Biochemist: How does a small helical protein grip a patch where proline, alanine and tyrosine sit among charged arginines and aspartates? That is the problem posed by this site on a TetR family transcriptional regulator.

The target is: METSTRRDRQRAATVAEIKAAARGLLVEGGAAAVGLRAVARELGLTAPALYRYFASHDDLIAAVVADLYDELTAYLVAVRDTGADLGEQLFLVAGGLRTWALDHPAEFGLLFGAPVPNPHADDHDLTPSHQAAMRFGAVFKDLVAQVYRQQPFASPPEEELGAELVQQLRRKSDVFDEMPPGAVYLALTYWTRLYGLICMEVFGQLHWALEDAGAYFDAQLREIGTALGLDCPPDCPPA

The starting minibinder, 80 residues long, is: SGGENIPEEEIEKLAKEMKKLTGMEDMPNLVIVLFLKRVAKEMGMDEEELKDFVKNSDEYFEKYEKELEKLWKQALKEAQ

The two are predicted to dock like this:
């Protein structure tokens, strides 16, 4: 019992060191720099020794991804909790995502710059990295749902969306408890707009039009707030 | 040559040696034994080649990473 508990703490500490070394290599040289041999070298281990802790390179990367999602989620929750009402909380979380992404571009690239596995594939969707991604998504999803419950915002009638899209959105309405397909459509629309904007800014895709995308981001948040029936806060928080 | 039956005693001896050389003394010996059996069979190694693998495992993991990861995952699953 005592020896087993001490081994568990030592194993957890080593796992944390391996993930920290992997993250350091990511920041220094991008995703391609994160190899098991490079990680082992950083720690004074042999490459085979890492397999005691991670069965594959992909398992190590998935563990780092899970930690990064949870770090981002914890940051967004902390920022959300400074907001006085649902509207301010939503603006703070959106701005917080942008701030975190700009402060952590290599990590953001790992989370959002590569294809995710098809959720309809044979893979189990309860993996730790998938679960962490869902916790991240829940921050935004739960806020939008609460906004809708407080005062339903205007949304496209179902007839305007097309039958196949409505069918898919209905399957997701248990996630957005009691939101009609039109409201789910708007939530998805604003997510894709903000997410796409942040991605383009982090990846340097807006320099042709903007020296600094901050004012444009704020204008987009005001438009979204108006569409959701929210008062624009007097200080949309930047970093 | 490749794929020959290597005596169980030799595989167990090599598994203990690999654990020492790679710092995996806390791993169940069964996992390493199953891994080495799969390496010998799937990569077509005789006893001398498997000894070379154990002594130079870093180089083999660098060159054959995806294949060895597959065999490692299979050994872990079989040991459960």
């Amino acid at each position: 019992m005592e020896t087993s508990t001490r081994r568990d703490r030592q194993r957890a500490a080593t796992v944390a060191e391996i993930k920290a070394a992997a993250r350091g290599l990511l920041v220094e040289g991008g995703a391609a720099a994160v190899g098991l041999r490079a990680v082992a070298r950083e720690l004074g281990l042999t490459a085979p020794a890492l397999y005691r802790y991670f069965a594959s390179h992909d398992d190590l990367i998935a563990a780092v991804v899970a930690d990064l999602y949870d770090e981002l989620t914890a940051y967004l929750v902390a920022v959300r909790d400074t907001g006085a009402d649902l509207g301010e909380q939503l603006f703070l979380v959106a701005g917080g995502l942008r701030t975190w992404a700009l402060d952590h571009p290599a990590e953001f690239g790992l989370l959002f710059g590569a294809p995710v596995p098809n959720p309809h594939a044979d893979d189990h969707d309860l993996t730790p990295s998938h679960q962490a991604a869902m916790r991240f998504g829940a921050v935004f999803k739960d806020l939008v749902a609460q906004v809708y419950r407080q005062q339903p915002f205007a949304s496209p009638p179902e007839e305007e969306l097309g039958a196949e899209l409505v069918q898919q959105l209905r399957r997701k309405s248990d996630v957005f408890d009691e939101m009609p397909p039109g409201a789910v459509y708007l939530a998805l629309t604003y997510w894709t707009r903000l997410y796409g904007l942040i991605c383009m800014e982090v990846f340097g895709q807006l320099h042709w039009a903007l020296e600094d995308a901050g004012a444009y981001f704020d204008a987009q948040l005001r438009e979204i707030g108006t569409a959701l029936g929210l008062d624009c806060p007097p200080d949309c928080p930047p970093a | 040559s490749g794929g020959e039956n290597i005596p169980e005693e030799e595989i167990e001896k090599l598994a203990k040696e690999m654990k020492k050389l790679t710092g995996m003394e806390d791993m169940p010996n069964l996992v390493i034994v199953l891994f080495l059996k799969r390496v010998a069979k799937e990569m077509g190694m005789d006893e001398e080649e498997l000894k070379d693998f154990v002594k130079n495992s870093d180089e083999y993991f660098e060159k054959y990473e995806k294949e060895l990861e597959k065999l490692w995952k299979q050994a872990l699953k079989e040991a459960q």

Structural biologist: It must cover nonpolar surface without stranding charges away from water or a partner. All the structures and binding effects we discuss are computed, not measured. Each design mutates the reference, our best binder so far, and is compared with it.

Biochemist: Binder S57, in helix 3, grazes target P48. Would S57->F be a step backward?

Structural biologist: Yes, predicted binding worsens. The model cannot place this binder reliably, so I can only infer that a phenyl ring is too bulky beside the proline.

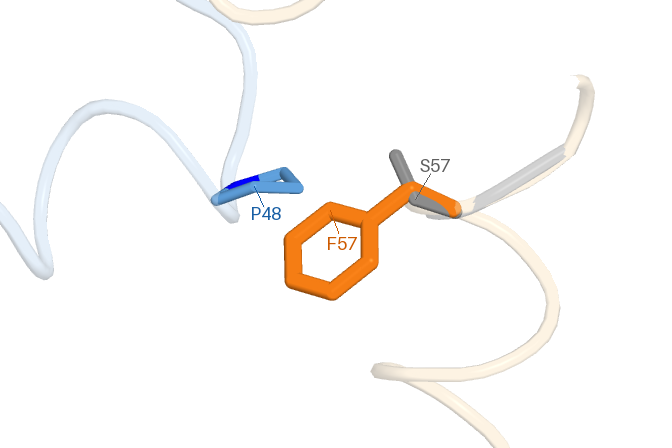
S57->F overlaid on the earlier pose near target P48, with the old side chain gray, the new one orange and target residues blue. Each close-up shows one of several predicted models, with close polar atoms joined by dashes; some don't hold up in repeat predictions, and the text doesn't count them.

Biochemist: E62, also in helix 3, lies against target R37 and forms a salt bridge with it. Does E62->W compromise recognition?

Structural biologist: Yes, recognition is predicted to suffer, and no dependable binding arrangement emerges. Tryptophan adds bulk and removes the arginine's countercharge, and either could be responsible.

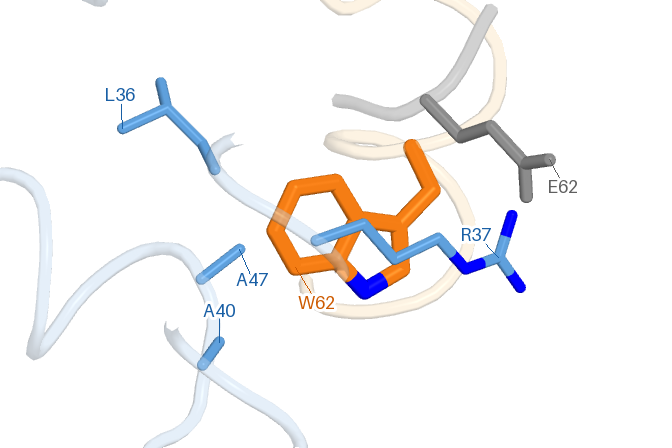
E62->W with target L36, R37, A40 and A47.

Biochemist: F61 in helix 3 rests on target P48 and Y51. In helix 4, E69 hydrogen-bonds to target Y51 and the H57 backbone, while W72 covers target Y51 and A55 and bonds to the tyrosine's backbone. Does F61->W/E69->K/W72->R gain or lose affinity?

Structural biologist: It loses predicted affinity, and its placement is uncertain. Enlarging one ring, reversing a charge and replacing another ring with a cation could each disturb the fit around that tyrosine.

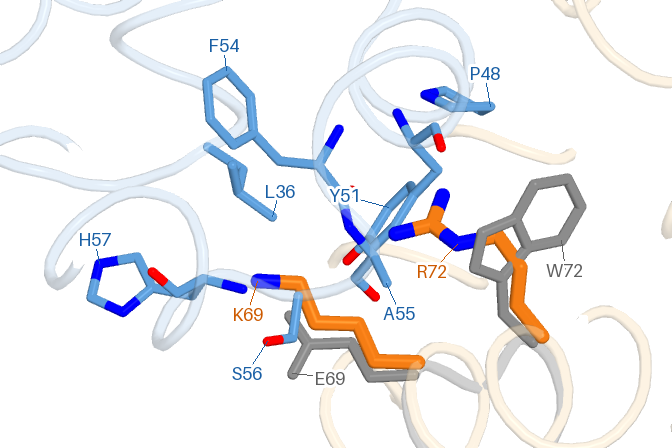
E69->K and W72->R overlaid on the earlier pose, around target Y51, A55, S56 and H57.

Biochemist: T22 in helix 1 touches target P48, and its backbone hydrogen-bonds to target T46. Would ordering T22->H/F61->V, which also takes the phenyl ring off target P48 and Y51, give me a better binder?

Structural biologist: Yes, a better one by prediction, and it becomes the reference. H22 hydrogen-bonds to target T46 and lies against both it and P48. V61 meets target A47 and P48, and binder S57 settles against that proline, although binder E69 loses target Y51. The helices may seat more snugly, but this design cannot separate the two mutations.

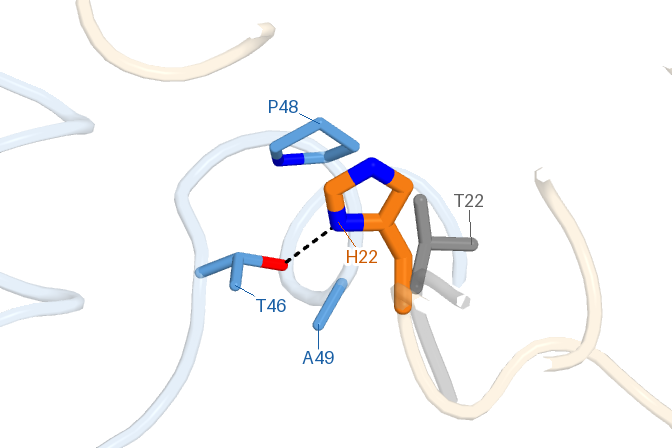
T22->H with target T46, P48 and A49.

Biochemist: V61 now sits on target A47 and P48, and E62 still pairs with target R37. Would V61->K/E62->D set us back?

Structural biologist: Yes, modelled binding weakens, with no trustworthy complex to inspect. I suspect the cost of putting lysine's charge on a nonpolar surface, though the shorter acid could contribute.

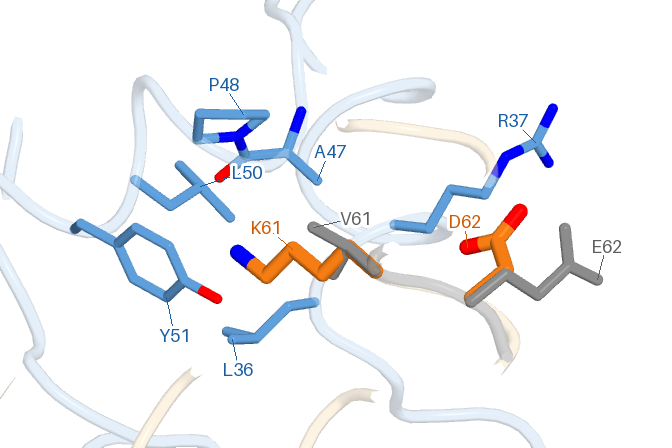
V61->K/E62->D overlaid on the earlier pose, near target L36, R37, A47, P48 and Y51.

Biochemist: F35, in helix 2, only brushes target Y51. Does F35->A impair recognition?

Structural biologist: Yes, computed recognition is impaired, and the binder finds no convincing position. So faint a contact doesn't explain that; perhaps the ring supports the binder's own fold.

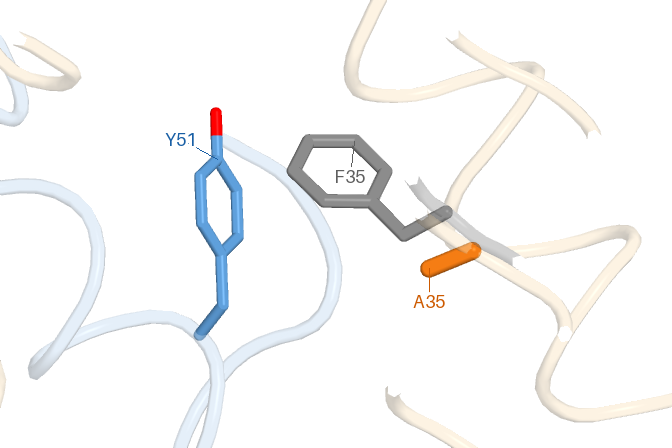
F35->A beside target Y51.

Biochemist: Loop residue G23 hydrogen-bonds through its backbone to target R52. Explain whether G23->N/V61->S, which also replaces the valine on target A47 and P48, gains or loses affinity.

Structural biologist: It is predicted to lose affinity, and its contacts are unresolved. Serine may be too small and polar for that surface, or the loop may miss glycine's flexibility.

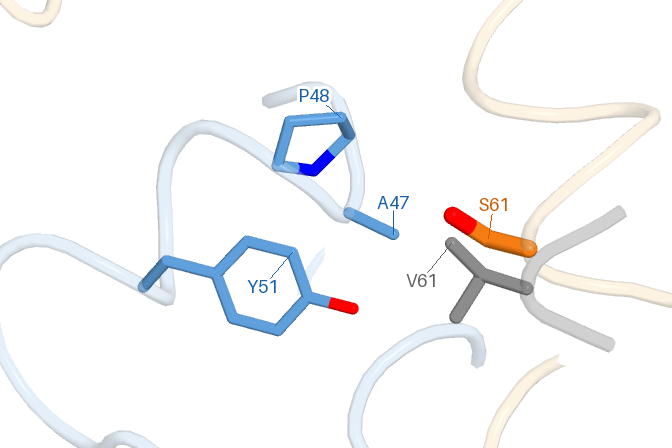
V61->S with target A47, P48 and Y51.

Biochemist: E69 lies along target S56 and H57, bonding to the latter's backbone. Would I get a better binder by ordering E69->S?

Structural biologist: Yes, it is expected to bind better, and becomes the reference. S69 hydrogen-bonds to the target's A55 backbone and touches its S56. Binder E65 takes over the target H57 bond and reaches target L36, while binder D58 meets target R37. Binder K73 loses its bond to target S56. A smaller residue probably lets neighbouring side chains approach.

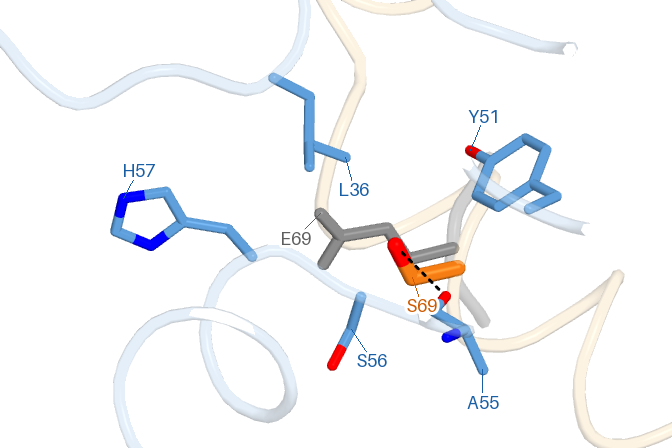
E69->S with target L36, Y51, A55, S56 and H57.

Biochemist: Next door in helix 4, L68 hardly reaches target Y51. Is L68->V a step backward?

Structural biologist: No, a predicted step forward, and we keep it. V68 nestles against target Y51, binder S69 hydrogen-bonds to that tyrosine, and binder K73 regains its bond to target S56. The shorter side chain makes fuller contact, suggesting that shape matters more than reach.

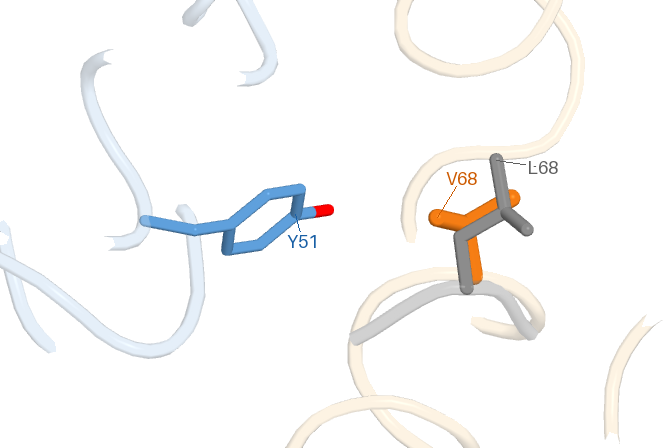
L68->V beside target Y51.

Biochemist: In this reference, V61 contacts target L36 and A47. Does restoring the ring with V61->F compromise recognition?

Structural biologist: Yes, in the prediction it does. F61 covers target A47, P48 and Y51 but leaves L36, and binder S69 touches the tyrosine without hydrogen-bonding. This isolates a preference for valine, plausibly because the ring crowds the interface.

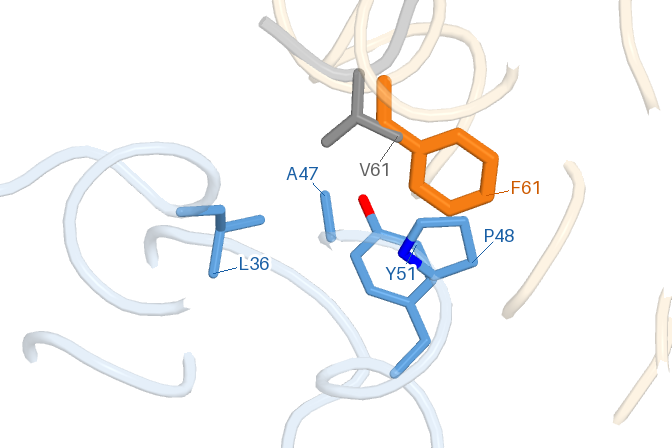
V61->F with target L36, A47, P48 and Y51.

Biochemist: V68 leans on target Y51. Does V68->M gain or lose affinity against the reference?

Structural biologist: It loses computed affinity. Methionine only skims the tyrosine, and binder S69 loses its hydrogen bond there. Like leucine, it seems to fit less well than compact, beta-branched valine.

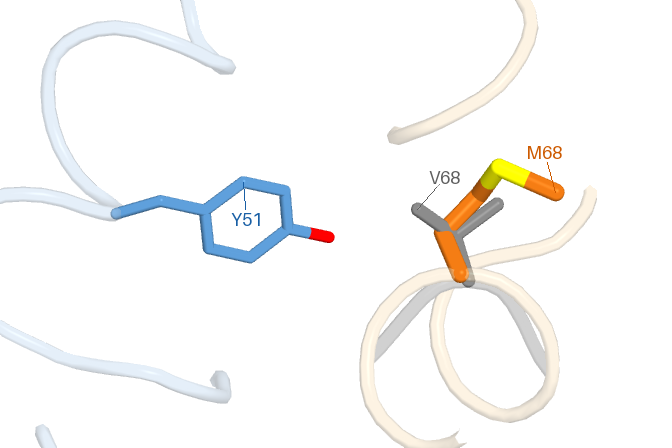
V68->M beside target Y51.

Biochemist: M18 in helix 1 grazes target P48, G23 bonds to target R52, and E62 pairs with target R37. Would ordering M18->F/G23->N/E62->D improve on what I have?

Structural biologist: Yes, predicted binding improves, and all three carry forward. F18 rests on target P48, N23 keeps the backbone bond, and D62 keeps the salt bridge. Binder H22 adds target A49, and binder V61 adds target P48 and Y51. Binder M24 leaves the proline, and S69 loses its bond to the tyrosine. Aromatic packing on proline is a plausible gain, though no mutation is isolated. Since N23 and D62 are tolerated here, their earlier losses may reflect the accompanying changes at position 61.

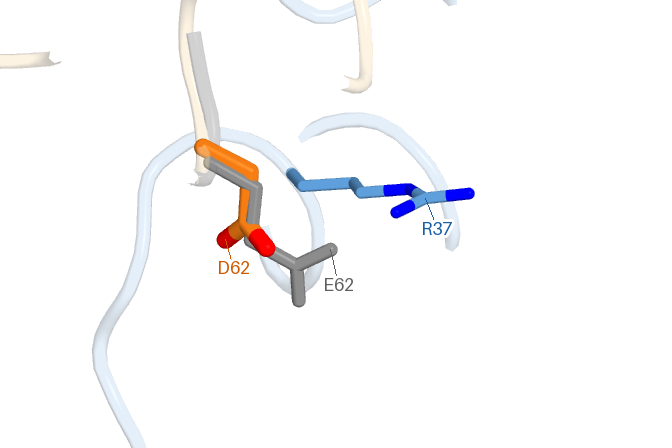
E62->D beside target R37.

Biochemist: L21 in helix 1 has marginal contact with target T46, and D62 salt-bridges target R37. Would L21->Y/D62->A be a backward step?

Structural biologist: Yes, modelled binding worsens. Y21 remains peripheral, while A62 touches the arginine but cannot balance its charge, which is the likeliest cost. Binder H22 also loses target A49. Binder S69 trades packing on target Y51 for a hydrogen bond, so that bond alone guarantees no improvement.

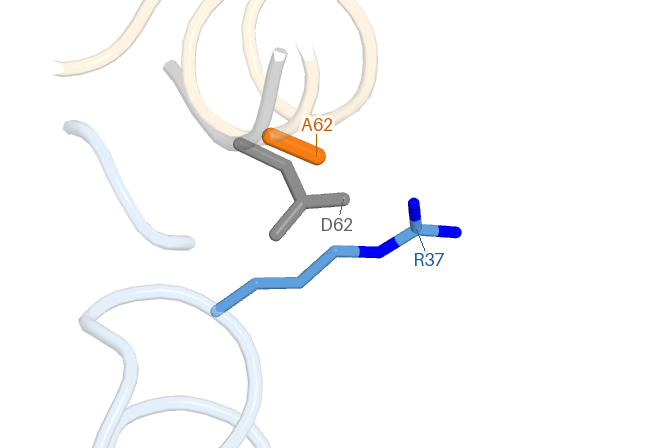
D62->A beside target R37.

Biochemist: S69 sits against target Y51 and S56. Does going back with S69->E harm recognition?

Structural biologist: Yes, predicted recognition declines. Glutamate keeps both contacts and bonds to the target's H57 backbone, but binder V61 and E65 lose target L36, and binder H22 loses target A49. The longer side chain apparently gains its bond at the expense of packing elsewhere.

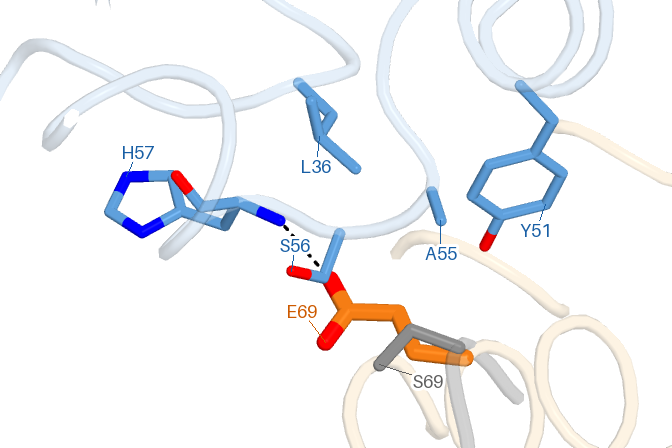
S69->E with target L36, Y51, A55, S56 and H57.

Biochemist: L76, in helix 4, just brushes target A55. Does L76->H gain or lose affinity?

Structural biologist: Neither; predicted affinity is about the same, and the reference stands. Histidine makes no lasting target contact, suggesting that this position contributes little.

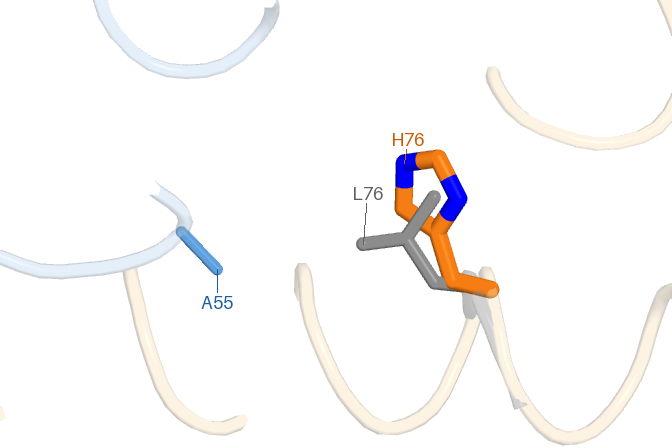
L76->H beside target A55.

Biochemist: Which design comes out best overall?

Structural biologist: The one carrying M18->F/T22->H/G23->N/F61->V/E62->D/L68->V/E69->S. It is predicted to bind far better than the start, with a confidently modelled interface.

Its sequence is: SGGENIPEEEIEKLAKEFKKLHNMEDMPNLVIVLFLKRVAKEMGMDEEELKDFVKNSDEYVDKYEKEVSKLWKQALKEAQ

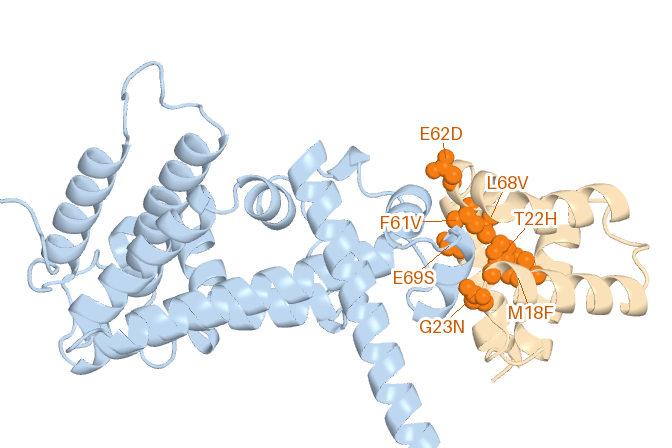
The whole final complex, with the target pale blue, the binder pale orange and side chains that differ from the start as orange spheres.

Biochemist: So what does this target want from a binder?

Structural biologist: The predictions favor compact side chains around target Y51: valines at binder positions 61 and 68, and serine at 69. Rings fit further out, with F18 and H22 on target P48 and W72 on target Y51 and A55, though none is assessed alone.

They also favor complementary charges, particularly an acid at 62 facing target R37. In the final model, binder D26 pairs with target R52, and binder K66 and K73 with target D58 and D59, although no design probes those pairs.

The predictions argue against bulk at 57, large or polar residues at 61, longer side chains at 68 and 69, losing the charge at 62, and trimming binder F35 merely because it scarcely meets the target.